Design review of an antibody Fv against quinol monooxygenase

The target is quinol monooxygenase: MIIIHATFHVRQENRDLFQTESVPLITGSRMESGNIRYTLYEDPSDRNSFILVEEWKDEKAVQRHRQSAQVTAFMARADLLFDRPTAISCYSARKLPSE

The starting Fv, with its heavy (HC) and light (LC) chains each numbered sequentially: VH: EVQLEESGGGLVTPGGSLRLSCAASGYTGTALQMSWVRQTPEKRLEWVAFIYNLFNFISYPDTVKGRFTISRDDAKNTLYLQMSSLQSEDTAMYYCTRRYTLKKKYWGRGTTLTVSS VL: QAVVTQESALTTSPGETVTLTCRSSTGAVTELHSANWVQEKPDHLFTGLIGATNIRVAGVPVRFSGSLIGGKAALTITGAQTEDEAIYFCALKYGVTWVFGGGTKLTVL

All structures and binding changes here come from computational prediction, not laboratory measurement.

Step 1 makes HC N53L and F55Y in CDR-H2. HC Asn53 hydrogen-bonds to target Thr86, backbone included, while HC Phe55 nestles among target Leu25, His65, Val71, Phe74 and Met75. The pair is predicted to diminish binding. HC Tyr55 gains a hydrogen bond to target Tyr38 but loses Leu25 and Phe74, and HC Leu53 only grazes target Ile88. The new bond probably cannot repay the lost polar and hydrophobic contacts. The starting design remains the reference, the best so far.

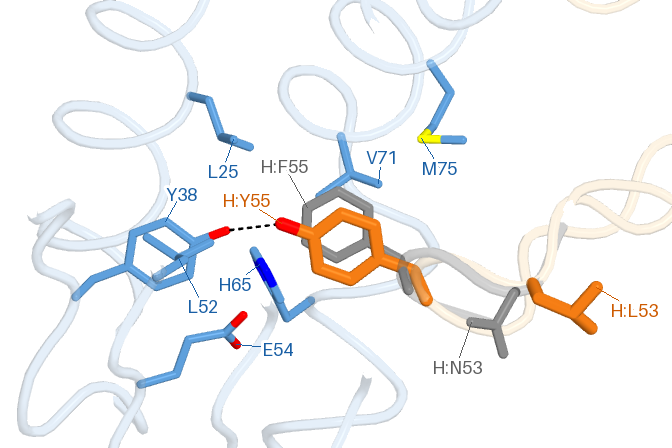
HC F55Y and N53L with target Leu25, Tyr38, His65, Val71 and Met75, with old side chains gray, new ones orange and target residues blue. Only one of the repeated predictions is pictured each time, with dashes for its possible hydrogen bonds; the discussion ignores those that don't recur across predictions.

Step 2 makes HC G29A and Q33H in CDR-H1. HC Gly29 has no lasting target contact, and HC Gln33 brushes target Asp79. Together they are predicted to boost binding, and the variant becomes the reference. HC His33 hydrogen-bonds to Asp79, while LC Ser34 gives up its own bond there. An imidazole suits a carboxylate partner and is the visible explanation, though HC Ala29, still away from the target, could help by stiffening the loop.

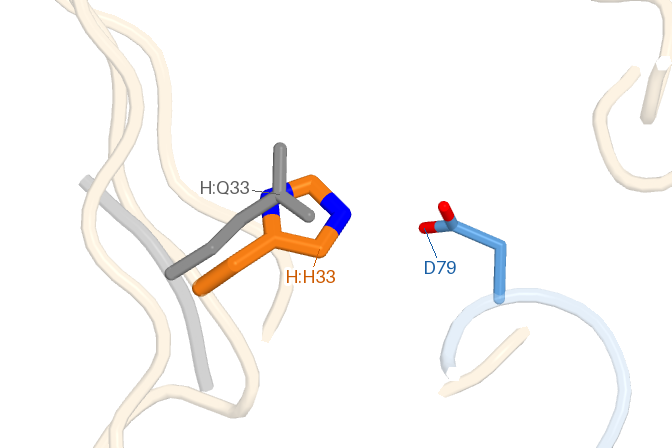
HC Q33H with target Asp79.

Step 3 combines HC Y52P and L102Y. HC Tyr52 lies against target Met75 and Ala78 on a helix and hydrogen-bonds to Asp79; HC Leu102, in CDR-H3, meets target loop residues Arg11 and Asp83. Predicted binding diminishes sharply, and the reference stands. The variant cannot be placed reliably, so its contacts are unknown. Proline removes both ring and hydroxyl and may distort CDR-H2.

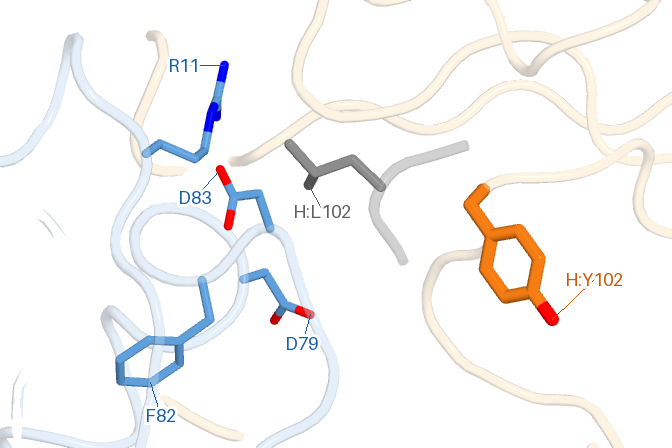
HC L102Y, laid onto the earlier design's pose, with target Arg11, Asp79, Phe82 and Asp83.

Step 4 introduces HC L54T, F55L, Y100V and T101H. HC Leu54 touches target Phe8, Met75 and Phe82, and HC Phe55 fills its hydrophobic pocket, now including target Leu52. HC Tyr100 and Thr101 skim the target loop around Pro85. The set is predicted to diminish binding greatly and is dropped. HC Thr54 keeps its neighbors and bonds to target Thr86, but HC Leu55 loses target Leu52, His65, Met75 and the backbone bond to Arg66. HC Val100 and His101 stay peripheral. An underfilled pocket is a plausible cause, though no mutation is isolated.

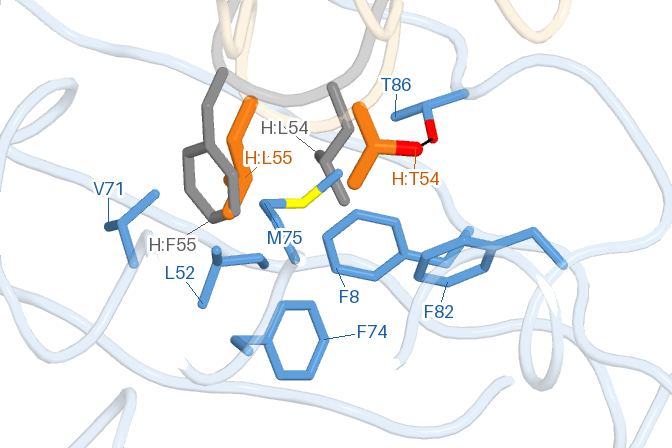
HC F55L and L54T with target Phe8, Leu52, Val71, Phe74, Met75, Phe82 and Thr86.

Step 5 pairs HC L102Y with LC G95V in CDR-L3. HC Leu102 contacts target Arg11 and Asp83, and LC Gly95 just reaches target Ala76. The model predicts diminished binding, leaving the reference unchanged. HC Tyr102 hydrogen-bonds to the target backbone at Asp79, Leu80 and Leu81, and LC Val95 takes over the Ala76 contact from LC Val96. Added contacts bring no benefit here, perhaps because the bulk crowds the loops. The milder loss suggests that proline did much of the damage in step 3.

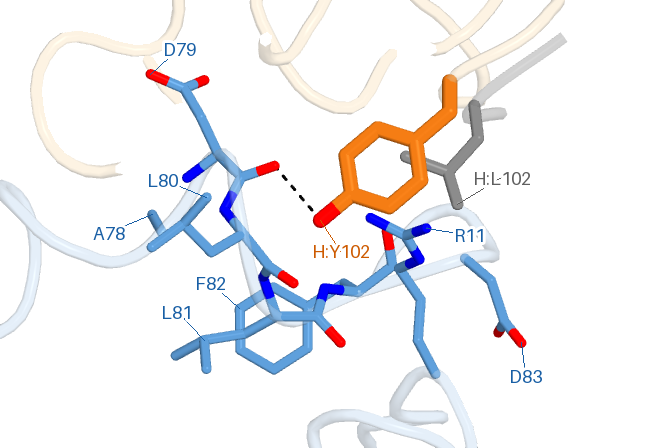
HC L102Y with target Arg11 and Ala78 through Asp83.

Step 6 makes HC L54G and F55S with LC I55K and V96P. The HC residues provide the hydrophobic contacts around target Met75, LC Ile55 grazes target Arg11, and LC Val96 covers target Thr72, Met75 and Ala76. Binding is predicted to diminish steeply, and none is kept. No dependable pose emerges. Stripping the large side chains from the CDR-H2 tip likely empties the pocket, although the LC changes may add to the loss.

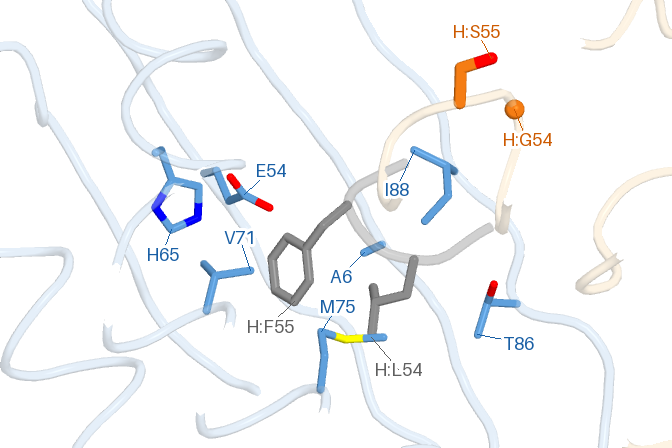
HC F55S and L54G, laid onto the earlier design's pose, with target Ala6, Glu54, His65, Val71, Met75, Thr86 and Ile88.

Step 7 brings HC L32S, N53D, F57Q and L102F. HC Leu32 rests on target Arg84 and Pro85, and HC Asn53 bonds to target Thr86. HC Phe57 covers target Val71, Thr72 and Met75, and HC Leu102 meets target Arg11 and Asp83. The combination is predicted to diminish binding severely and is set aside. HC Ser32 loses contact, HC Asp53 loses the Thr86 bonds, and HC Phe102 shifts toward target Phe82. HC Gln57 trades its packing for hydrogen bonds to target Thr72 and the Arg66 backbone. Polar groups seem poor substitutes on these nonpolar surfaces, and aspartate lacks asparagine's side-chain donor.

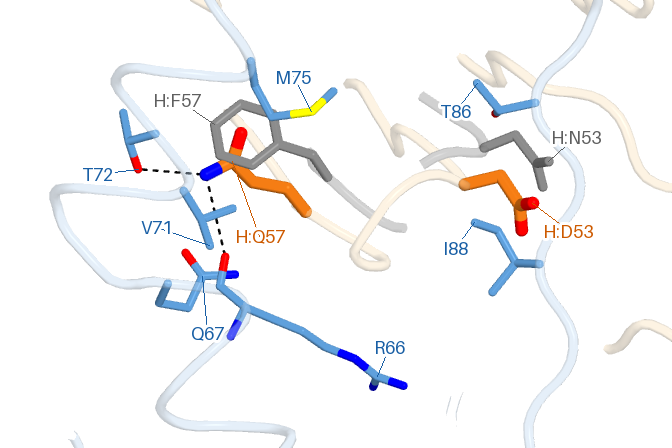
HC F57Q and N53D with target Arg66, Val71, Thr72, Met75, Thr86 and Ile88.

Step 8 tests HC L32A and LC L32I. The HC leucine lies on target Arg84 and Pro85, and the LC leucine, in CDR-L1, on target Arg77. Predicted binding diminishes, so both leucines stay. LC Ile32 preserves its contact, but HC Ala32 reaches only Pro85, and HC Asn53 loses a bond to target Thr86. The shorter side chain may leave this target loop less well supported.

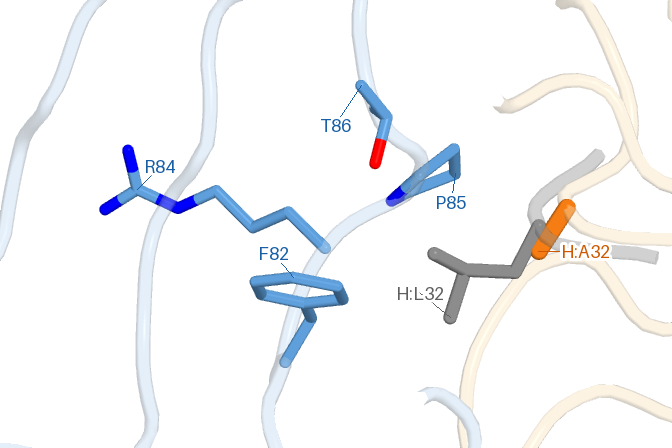
HC L32A with target Phe82, Arg84, Pro85 and Thr86.

Step 9 makes LC L32V and K93R. LC Leu32 touches target Arg77, while LC Lys93 forms a salt bridge with target Asp79, leans on Ala76 and bonds to the Met75 backbone. These are predicted to diminish binding and are not retained. LC Arg93 keeps the bridge and adds a backbone bond to Ala76, whereas LC Val32 nearly loses Arg77. That lost packing may matter, or the broader guanidinium may fit less well.

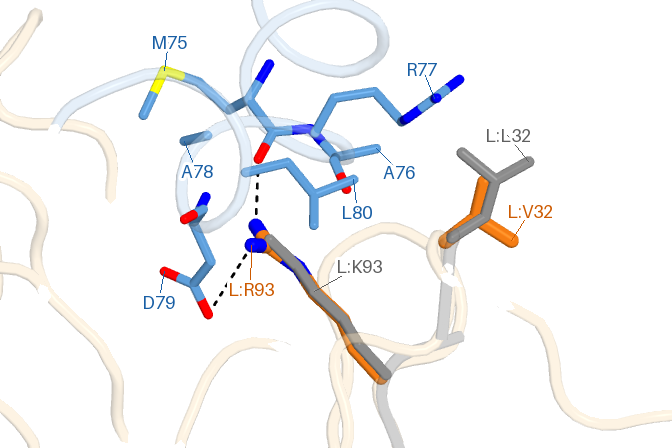
LC K93R and L32V with target Met75 through Leu80.

Step 10 combines HC Y52L and Y100N. HC Tyr52 spans target Met75, Ala78 and Asp79, while HC Tyr100 lightly touches target Arg84 and Pro85. The prediction is greatly diminished binding, and the reference holds. The model finds no trustworthy placement. Leucine cannot supply tyrosine's flat ring or its bond to Asp79, though HC Tyr100 might also support its own loop.

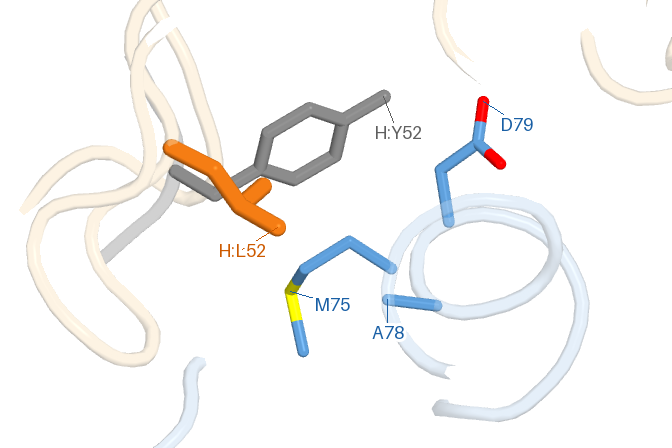
HC Y52L with target Met75, Ala78 and Asp79.

Step 11 pairs LC K93R with LC V96T. LC Lys93 bridges to target Asp79, and LC Val96 sits against target Thr72, Met75 and Ala76. Binding is predicted to diminish, so the pair is discarded. LC Arg93 retains the bridge but moves its backbone bond from Met75 to Ala76, and LC Thr96 touches only Ala76. Arginine is common to this step and step 9, which hints that lysine fits better.

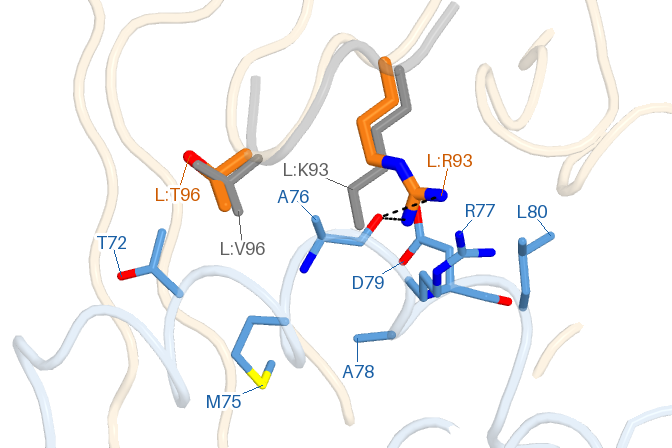
LC K93R and V96T with target Thr72 and Met75 through Leu80.

Step 12 introduces HC T30S and I58K with LC S34A and V96T. HC Thr30 skims target Pro85 and Thr86, HC Ile58 makes no stable contact, and LC Ser34 brushes target Asp79 and Leu80. LC Val96 touches target Thr72, Met75 and Ala76. The set is predicted to boost binding, and all four enter the reference. LC Thr96 again keeps only Ala76, the other three make no new contacts, and HC Tyr52 gains packing against Asp79. These shifts do little to explain the gain, but threonine appears tolerable, pointing further to arginine in step 11.

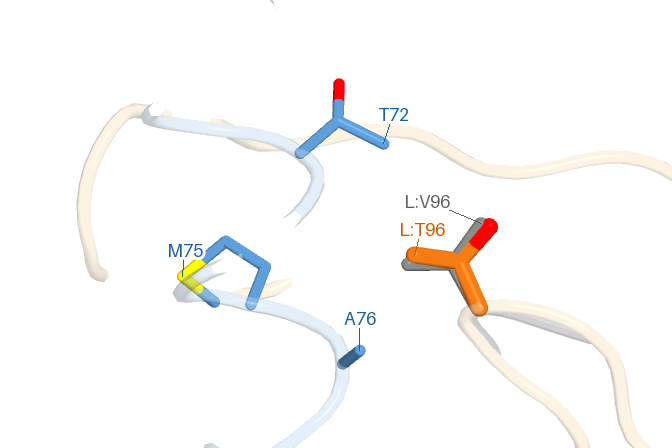
LC V96T with target Thr72, Met75 and Ala76.

Step 13 makes HC F57M and T101A. HC Phe57 lies across target Val71, Thr72 and Met75, and HC Thr101 now rests on target Pro85. Predicted binding diminishes drastically, and neither is adopted. The complex is too uncertain to read. Flexible methionine may not replace a rigid ring on this helix face, and alanine may fall short of Pro85.

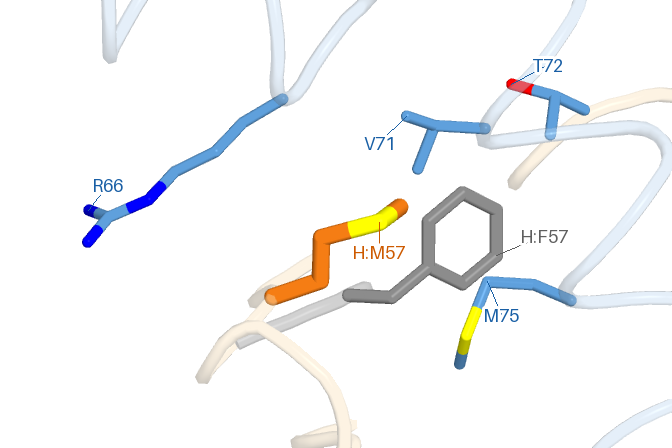
HC F57M with target Arg66, Val71, Thr72 and Met75.

Step 14 combines HC L102N with LC V57L in CDR-L2. HC Leu102 touches target Arg11 and Asp83, while LC Val57 stays clear of the target. The pair is predicted to boost binding and forms the new reference. HC Asn102 keeps only Asp83, and LC Leu57 remains out of contact. A small polar residue may suit this charged patch better than leucine or the aromatics tried earlier, but an indirect LC effect cannot be excluded.

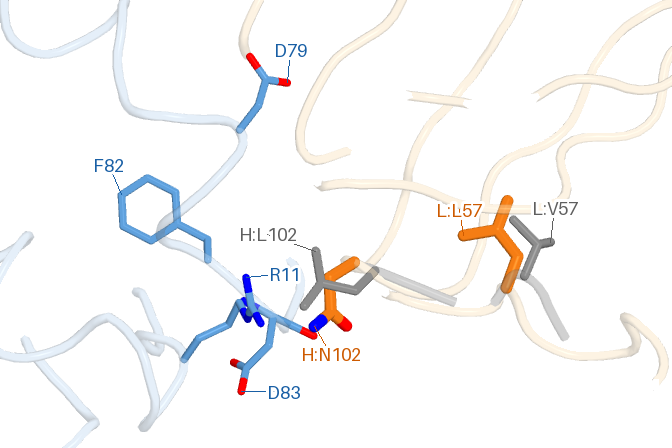
HC L102N and LC V57L with target Arg11, Asp79, Phe82 and Asp83.

Step 15 tests HC Y52V and LC A52M. HC Tyr52 contacts target Met75 and Ala78 and bonds to Asp79; LC Ala52 grazes target Arg11, Asp79 and Leu80. They are predicted to diminish binding heavily and are left behind. HC Val52 retains only Met75, LC Met52 settles against Leu80, and LC Lys93 loses packing on Ala76 and Asp79. Every variant lacking HC Tyr52 has fared much worse, suggesting that its ring and hydroxyl anchor the interface.

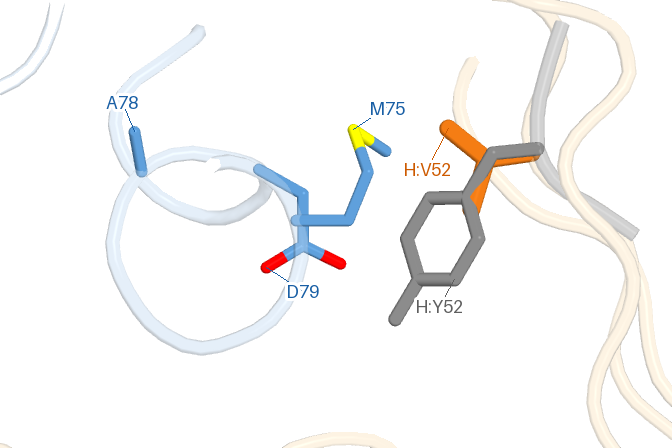
HC Y52V with target Met75, Ala78 and Asp79.

Step 16 makes HC L32M and LC E31L. HC Leu32 now lies against target Phe82, Arg84 and Pro85, and LC Glu31 just reaches target Leu80. Binding is predicted to diminish strongly, so the reference stays. Both replacements keep the same neighbors, while LC Lys93 loses its backbone bond to target Ala76 and HC Tyr52 and Phe55 lose some packing. These modest changes do not account for so large a drop.

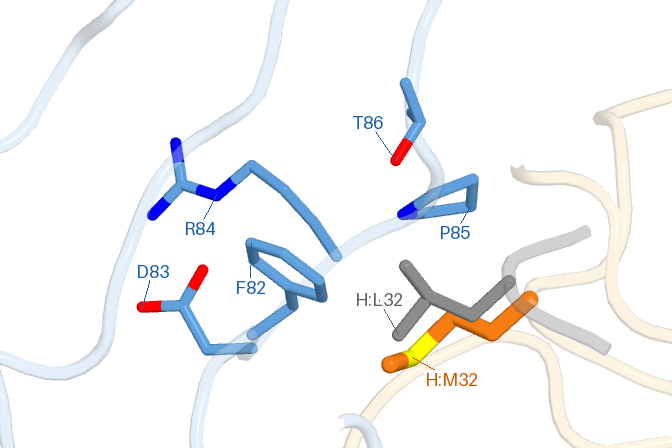
HC L32M with target Phe82 through Thr86.

The best design is the step 14 reference, carrying HC G29A, T30S, Q33H, I58K and L102N with LC S34A, V57L and V96T. It has a confidently modelled interface and is predicted to boost binding greatly over the start.

Its sequence is: VH: EVQLEESGGGLVTPGGSLRLSCAASGYTASALHMSWVRQTPEKRLEWVAFIYNLFNFKSYPDTVKGRFTISRDDAKNTLYLQMSSLQSEDTAMYYCTRRYTNKKKYWGRGTTLTVSS VL: QAVVTQESALTTSPGETVTLTCRSSTGAVTELHAANWVQEKPDHLFTGLIGATNIRLAGVPVRFSGSLIGGKAALTITGAQTEDEAIYFCALKYGTTWVFGGGTKLTVL

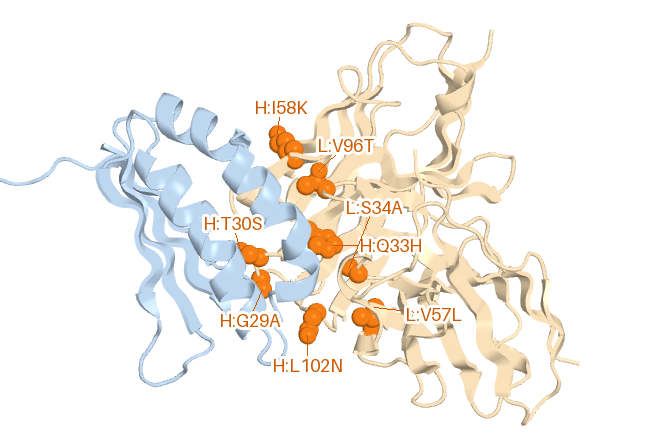
The whole final complex, with the target pale blue, the binder pale orange and side chains that differ from the start as orange spheres.

For this target, the predictions favor a hydrophobic CDR-H2 around target Met75: HC Leu54 toward target Phe82, HC Phe55 in the pocket of target Leu25, Leu52, His65 and Val71, and HC Phe57 along the helix. They favor surrounding target Asp79 with hydrogen bonds from HC Tyr52 and His33 and a salt bridge from LC Lys93. On the adjacent target loop, they favor HC Asn53 bonding to Thr86, HC Leu32 against Pro85 and a small polar HC residue 102 beside Asp83, with LC Leu32 on the helix at target Arg77.

The predictions argue against replacing the CDR-H2 aromatics, shortening either Leu32, using arginine at LC 93 or trading nonpolar packing for extra hydrogen bonds. The predicted gains come from changes around an intact CDR-H2 tip. Because every step combines mutations, each single-residue preference remains an inference.